The target was a MarR family transcriptional regulator from Actinomycetes, or possibly one domain of it. Its binding site combined a helical stretch from Arg31 to His43 with a loop from Asp71 to Asp75 and the helix that followed.

Target sequence: MIKEYSDEEVAAQPIGAWSGEAYRLVVGALREALAVESLTQPHWWTLNHVAGKPGEWTREALVRRLARYDDLGIDFDAVFDDLVARGWMLERDGLTLTEAGEAGRLRARDRNARVHARTHEGVDRGDFVTTINILRRMVANLGGDGNLPD

Starting design, a 93-residue minibinder: SEAVRQKIIAAIERMIRKTEEVLEKKPLSEEQKEQLREFIKLLKEAKEKVEARDFEGGAEKLREALEVIGQGAAQEVLMPYRALILRIIKLLS

The two are predicted to dock like this:
Amino acid sequence: MIKEYSDEEVAAQPIGAWSGEAYRLVVGALREALAVESLTQPHWWTLNHVAGKPGEWTREALVRRLARYDDLGIDFDAVFDDLVARGWMLERDGLTLTEAGEAGRLRARDRNARVHARTHEGVDRGDFVTTINILRRMVANLGGDGNLPD
Amino acid sequence: SEAVRQKIIAAIERMIRKTEEVLEKKPLSEEQKEQLREFIKLLKEAKEKVEARDFEGGAEKLREALEVIGQGAAQEVLMPYRALILRIIKLLS
Repeated sequence: MIKEYSDEEVAAQPIGAWSGEAYRLVVGALREALAVESLTQPHWWTLNHVAGKPGEWTREALVRRLARYDDLGIDFDAVFDDLVARGWMLERDGLTLTEAGEAGRLRARDRNARVHARTHEGVDRGDFVTTINILRRMVANLGGDGNLPD
Repeated sequence: SEAVRQKIIAAIERMIRKTEEVLEKKPLSEEQKEQLREFIKLLKEAKEKVEARDFEGGAEKLREALEVIGQGAAQEVLMPYRALILRIIKLLS
């Protein structure tokens, strides 16, 4: 469904417009997939962190970890309370997921995987790698961190 | 009971305070600000009704607040409160 253009036409396009539109659409699709079960990205982050280190997170420690990635002022205590209230998470000495919580996390993972697959339709793997490396170079050129996350 | 009523009021006040902090301190679009203001308004109305022992009126305002949560630009800020609001509605019923 994509119209073809000459290399000259494509080279004239502003990177900010295309990267901004791609970001909005990809992030929007992921948020919609999470919203099927009334989840947000902070819920998703919480579920994955707790699943990765069961019993090792205090509430306070996990708030500090997740707040570093939050530019909206998310009330993480409310996120945790929501997950406890729906029976997906337990808070004893540390945070753990229940069987229902792990099942819910996996359903969210599967929905997110379908968004990923849809996003990559018609995208050659080599072209995707090149695109990511170009973005990393542009980020570095403007004073950002061009390295992959740890 | 009066203890339950006071706990409900405190929970609503916390949601108002936390949402007001976001509205004041974060770089939000006008659409996001409008949504947070509407949410805050409905919570303040719910609080007033619960204070006056108009529990059905309070529950109705909280149902309206749930509708605000389900829409638009500030959903990630507000969605964490959905379960708490549903629980309060159940307690008021």

All structures and mutation effects here were computed rather than measured. Each variant changed one binder residue in the working design, the best sequence up to that point.

## Threonine in place of Pro80

This mutation was predicted to reduce affinity sharply. Pro80, in the binder's fourth helix, had packed against the target's Ala78 and Val79, whereas the variant could not be placed reliably. A compact, nonpolar ring probably suited those small hydrophobic residues better than a side chain bearing a hydroxyl.

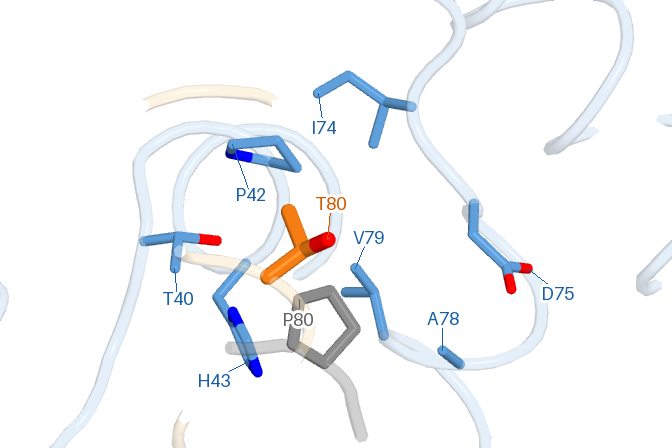
Threonine (orange) in place of Pro80 (gray), with target residues in blue, including Ala78 and Val79. Each close-up shows one of several predicted models, with close polar atoms joined by dashes; the discussion ignores those that don't recur across predictions.

## Alanine in place of Arg14

With alanine here, predicted binding went down. Arg14 had reached from the first helix to form salt bridges with the target's Asp75 and Asp77. Alanine made no lasting contact, and although the binder's Lys18 picked up a salt bridge to Asp75, that apparently did not compensate.

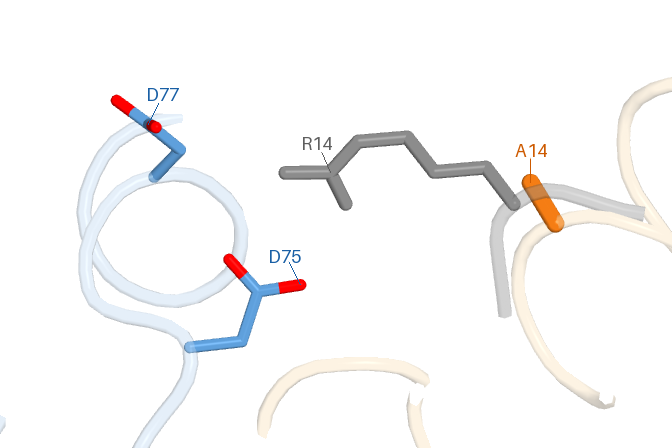
Alanine in place of Arg14, with the target's Asp75 and Asp77.

## Valine in place of Ala83

Valine was likely detrimental to binding, relative to the working design. Ala83, in the fourth helix, had rested against the target's Asp82, and the variant's position on the target was uncertain. The spot may have had little room beyond a methyl group.

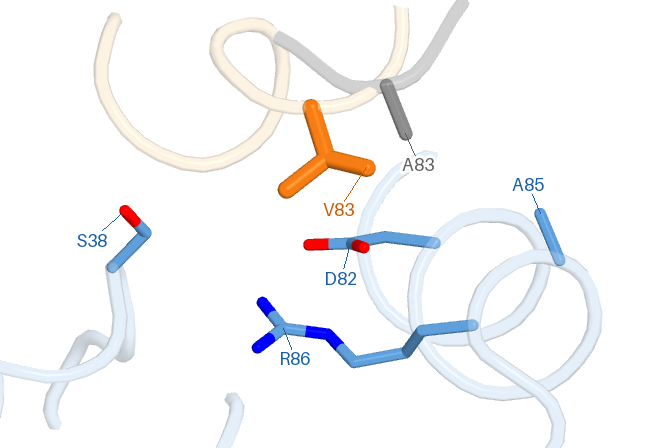
Valine in place of Ala83, with target residues including Asp82 and Ala85.

## Tyrosine in place of Arg82

The prediction here was a large loss of affinity. The binder's Arg82, also in the fourth helix, had only grazed the target's Ser38, yet the variant had no dependable binding mode. So faint a contact did not explain the loss.

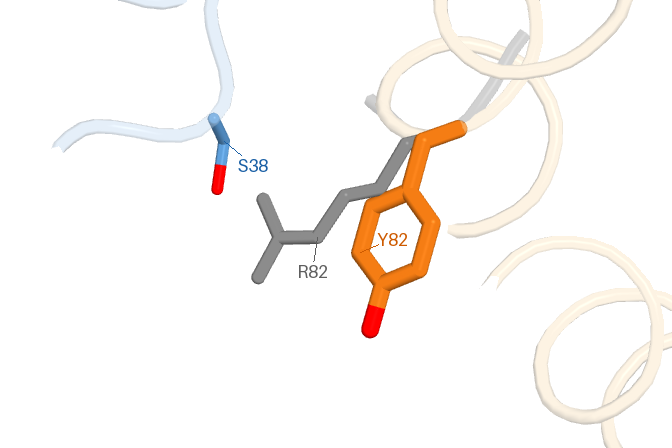
Tyrosine in place of Arg82, with the target's Ser38.

## Isoleucine in place of Arg14

Modelled binding fell steeply with isoleucine. It could not reproduce arginine's salt bridges to the target's Asp75 and Asp77, and no convincing complex emerged. Together with the alanine variant, this suggested that the acidic patch needed a positively charged partner.

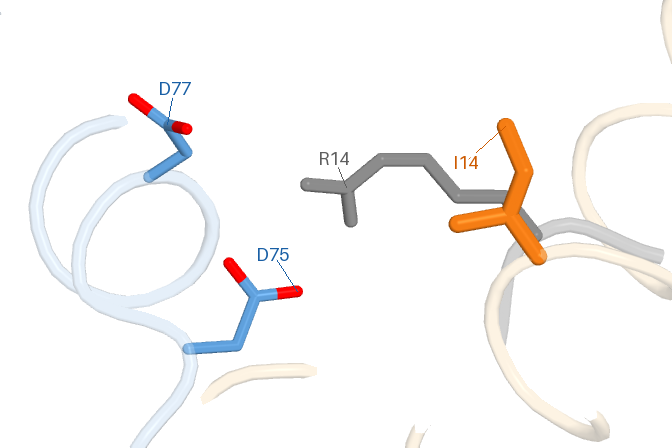
Isoleucine in place of Arg14, with the target's Asp75 and Asp77.

## Glutamine in place of Lys18

Glutamine was expected to bind less well than the working design. Lys18, in the first helix, had just brushed the target's Asp75, and the variant's placement was unreliable. Charges attract over a distance, so lysine may have helped even without close contact.

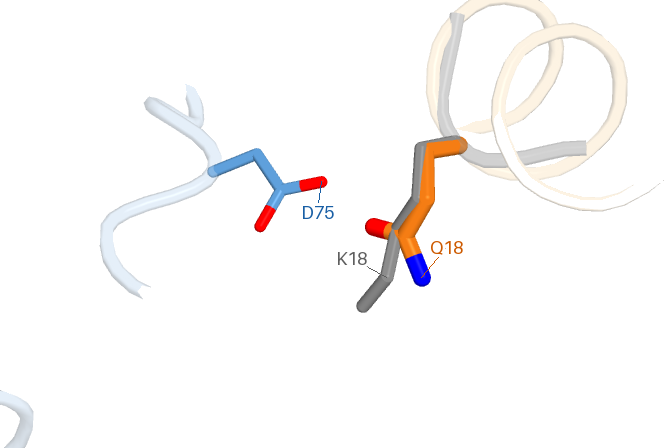
Glutamine in place of Lys18, with the target's Asp75.

## Glutamine in place of Tyr81

This change came out as strongly affinity-reducing in the prediction. From the fourth helix, Tyr81 had hydrogen-bonded to the target's Asp75 while packing against both Asp75 and Ala78. The variant yielded no trustworthy arrangement. Glutamine can donate hydrogen bonds too, but probably could not replace the ring's reach and broad surface.

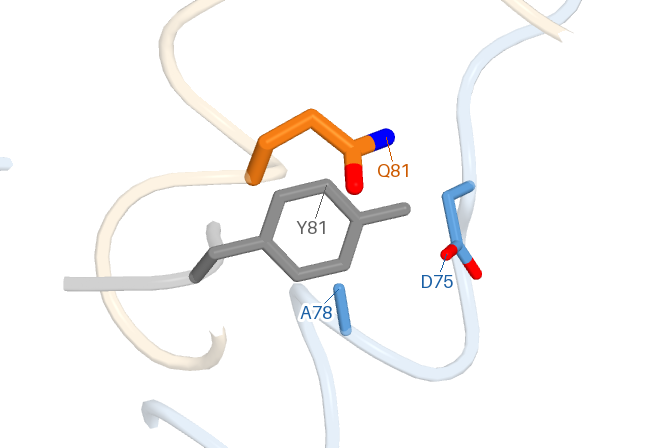
Glutamine in place of Tyr81, with the target's Asp75 and Ala78.

## Tyrosine in place of Lys26

Predicted binding went up with tyrosine. Lys26, in a binder loop, had lain against the target's Leu72 and Gly73. Tyrosine kept both contacts and added Asp71, its ring plausibly offering a better surface for the leucine and the exposed backbone at glycine. This variant became the working design.

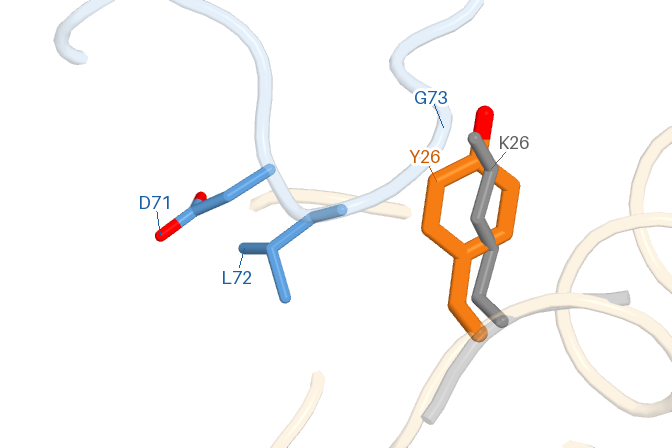
Tyrosine in place of Lys26, with the target's Asp71, Leu72 and Gly73.

## Arginine in place of Gln75

Arginine was likely beneficial for binding, compared with the working design. The binder's Gln75, in the fourth helix, had made no consistent contact. The longer arginine packed against the target's Ala35 and hydrogen-bonded to the backbone of Arg31 and Leu39, apparently putting an idle position to use. It was carried forward alongside Tyr26.

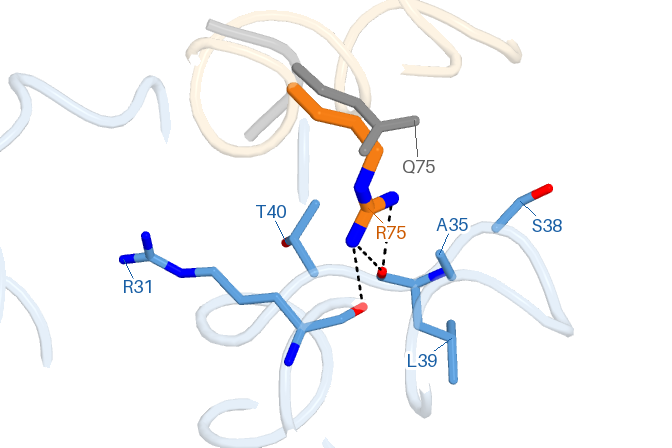
Arginine in place of Gln75, with target residues including Arg31, Ala35 and Leu39.

## Glutamine in place of Val22

The computed effect was a reduction in affinity. Val22, in the first helix, had packed against the target's Gly73, and glutamine hydrogen-bonded to that residue's backbone instead. The binder's Glu76 gained contact with the target's Pro42, but Arg75 lost both its backbone hydrogen bonds. The trade seemed a poor one, so valine stayed.

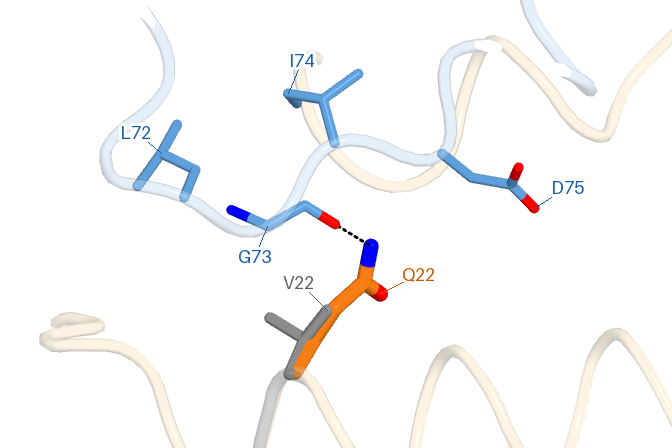
Glutamine in place of Val22, with the target's Leu72, Gly73, Ile74 and Asp75.

## Proline in place of Ala83

With proline, expected binding dropped a long way. It still touched the target's Asp82, as alanine had, but the binder's Arg75 lost its hold on the target's Arg31, Ala35 and Leu39. Proline lacks a backbone NH and may have distorted the helix. Like valine, it was also bulkier than alanine.

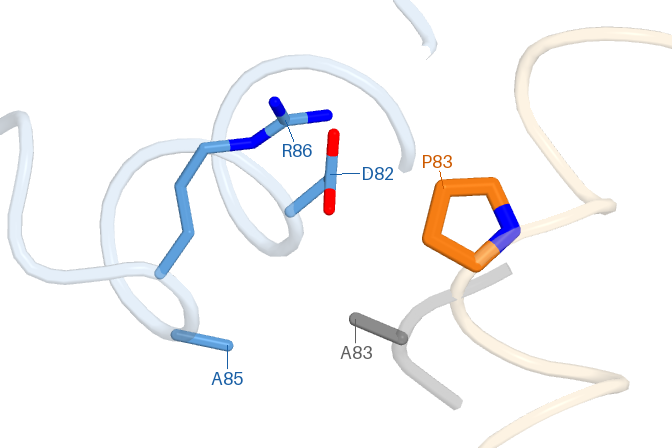
Proline in place of Ala83, with the target's Asp82, Ala85 and Arg86.

## Glutamate in place of Tyr26

Relative to the working design, glutamate was likely very detrimental to binding. Tyrosine had covered the target's Asp71, Leu72 and Gly73, while the variant could not be positioned with confidence. Both tyrosine and lysine had been tolerated here, which suggested that a negative charge was unwelcome beside this acidic loop.

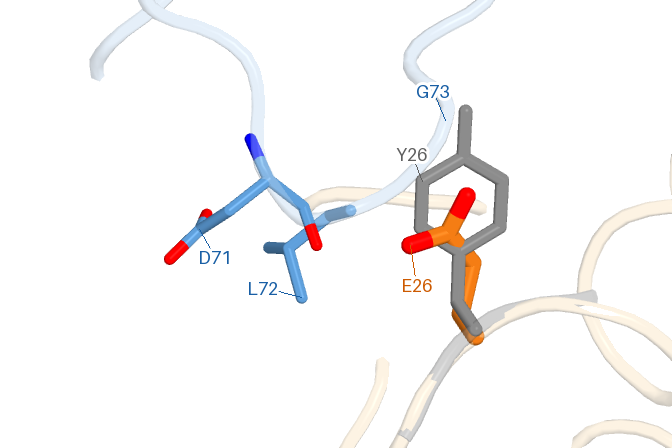
Glutamate in place of Tyr26, with the target's Asp71, Leu72 and Gly73.

## Tyrosine in place of Leu28

This mutation was predicted to lower affinity. Leu28, in a binder loop, had made only glancing contact with the target's Leu72, whereas tyrosine packed against it and hydrogen-bonded to its backbone. The binder's Arg14 regained a salt bridge to the target's Asp77, and the binder's Val77 met Ile74. However, Arg75 lost all three of its target partners, so the local gain may have come at the expense of the wider fit.

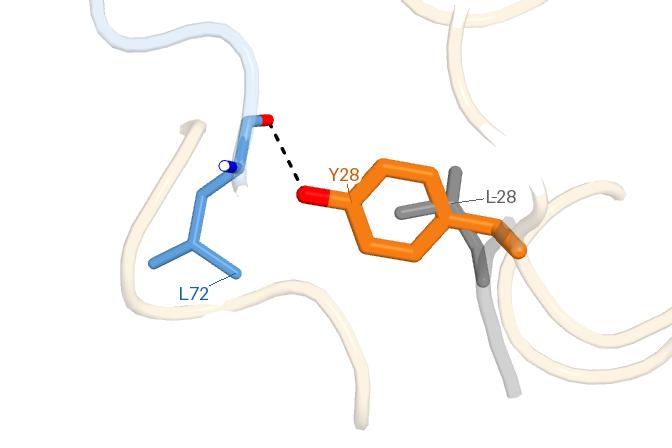
Tyrosine in place of Leu28, with the target's Leu72.

## Leucine in place of Arg75

Modelled binding went down sharply with leucine. Arginine had engaged the target's Arg31, Ala35 and Leu39, but leucine merely skimmed Thr40. Added contacts from the binder's Arg14 and Lys18 to the target's Asp77 and Asp75, respectively, did not make up for it. Since arginine had also beaten glutamine, reach and a charged tip both seemed useful here.

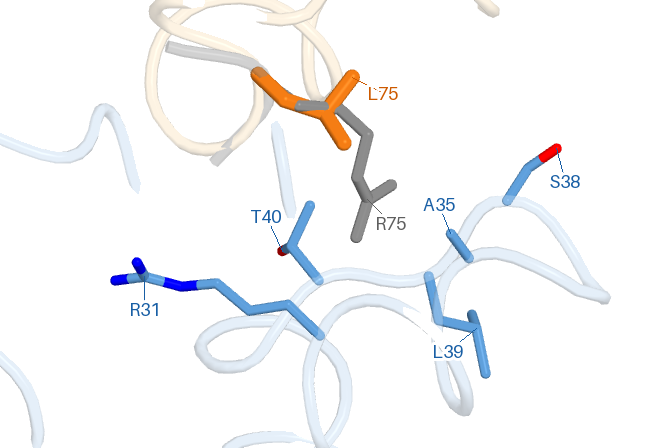
Leucine in place of Arg75, with target residues including Arg31, Ala35, Leu39 and Thr40.

## Proline in place of Gly72

Proline was expected to improve on the working design's binding. The binder's Gly72, in the fourth helix, had no regular partner, and proline only just reached the target's Glu32. The larger changes lay elsewhere. Arg75 exchanged its two backbone hydrogen bonds for a salt bridge with Glu32, Pro80 added contact with the target's His43, and Ala83 gained a backbone hydrogen bond to the target's Asp82. Replacing flexible glycine with a rigid ring may have settled the helix into a better position. Pro72 joined the working design.

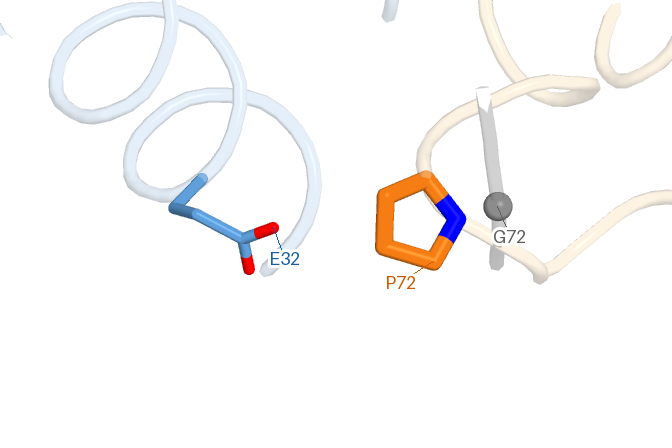
Proline in place of Gly72, with the target's Glu32.

## Phenylalanine in place of Pro80

The prediction classed this change as affinity-reducing. Proline had nestled against the target's His43, Ala78 and Val79. Phenylalanine kept the last two and reached Ile74 and Asp75, but gave up His43, while the binder's Met79 lost the target's Thr40. With threonine also faring worse, proline's particular shape seemed to matter beyond its hydrophobicity.

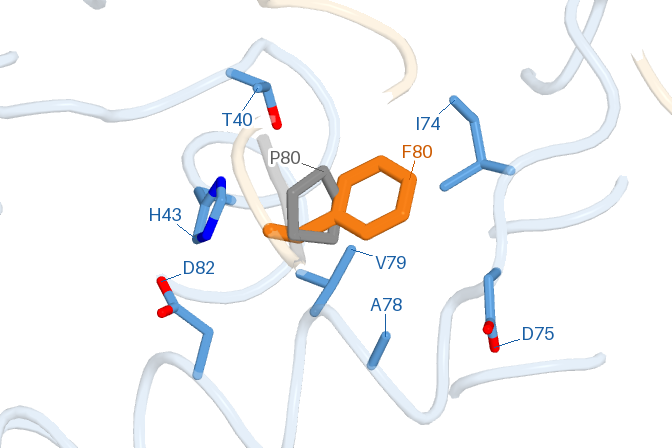
Phenylalanine in place of Pro80, with target residues including His43, Ile74, Asp75, Ala78 and Val79.

## Isoleucine in place of Tyr26

Predicted binding stayed about where it was. Isoleucine retained tyrosine's packing against the target's Leu72 and Gly73 but did not reach Asp71. This suggested that tyrosine's advantage over lysine came mainly from an uncharged, hydrophobic surface, with neither the ring nor the Asp71 contact essential. Tyr26 was kept.

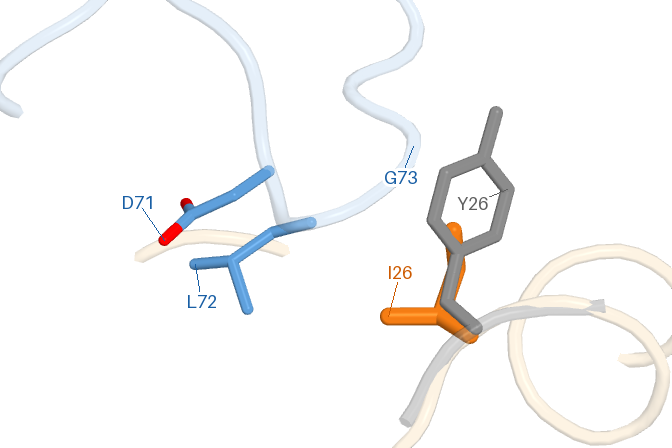
Isoleucine in place of Tyr26, with the target's Asp71, Leu72 and Gly73.

## Phenylalanine in place of Glu76

Phenylalanine was likely far worse for binding than the working design's glutamate. Glu76, in the fourth helix, had formed a salt bridge with the target's Arg31 and a hydrogen bond to the backbone of Gln41, packing against both as well as Thr40 and Leu72. Phenylalanine kept only the packing on Arg31 and Leu72. The binder's Val22, Met79 and Ala83 each lost an interaction too, although Arg14 again paired with the target's Asp77. The carboxylate appeared to be an anchor that a nonpolar ring could not replace.

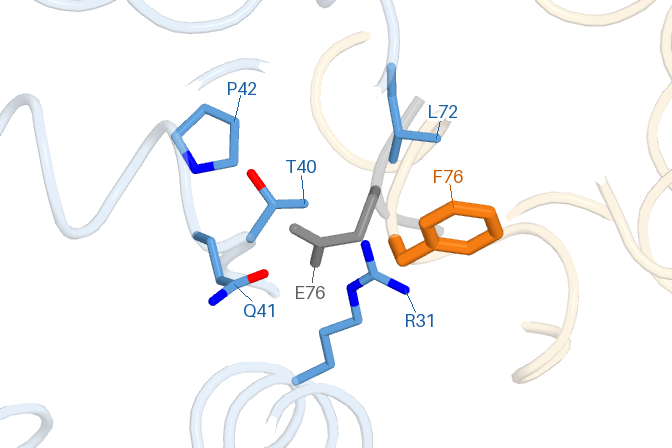
Phenylalanine in place of Glu76, with the target's Arg31, Thr40, Gln41, Pro42 and Leu72.

## The final design

The best design carried three mutations: tyrosine in place of Lys26, proline in place of Gly72 and arginine in place of Gln75. It was predicted to bind far better than the starting design, with a confidently modelled interface.

Final sequence: SEAVRQKIIAAIERMIRKTEEVLEKYPLSEEQKEQLREFIKLLKEAKEKVEARDFEGGAEKLREALEVIGQPAAREVLMPYRALILRIIKLLS

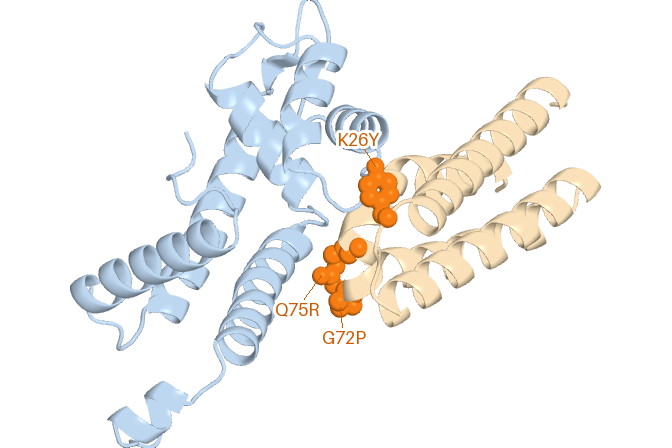
The final complex, with the target in pale blue, the binder in pale orange and the mutated side chains as orange spheres.

The predictions favored a binder whose fourth helix carried most of the interface, with charges matched to the target's. Glu76 paired with the target's Arg31 and Arg75 with Glu32, while Arg14 in the first helix met the target's Asp75, with Lys18 nearby. Tyr81 supplied both a ring and a hydrogen bond to that same aspartate.

Close packing completed the fit. The predictions preferred proline at binder position 80, against the target's His43, Ala78 and Val79, and a small alanine at position 83, against Asp82. The target's Leu72 and Gly73 were best covered by tyrosine or isoleucine at position 26, with Val22 alongside. The binder's Val77 and Met79 also packed against the target but were never varied. Pro72 and Arg82 were favored despite minimal direct contact.

The changes to avoid, by these predictions, were stripping the charge from binder positions 14, 18, 75, 76 or 82, putting an acid at 26, and enlarging 83. New contacts at 22, 28 or 80 did not pay when they came with losses elsewhere in the interface.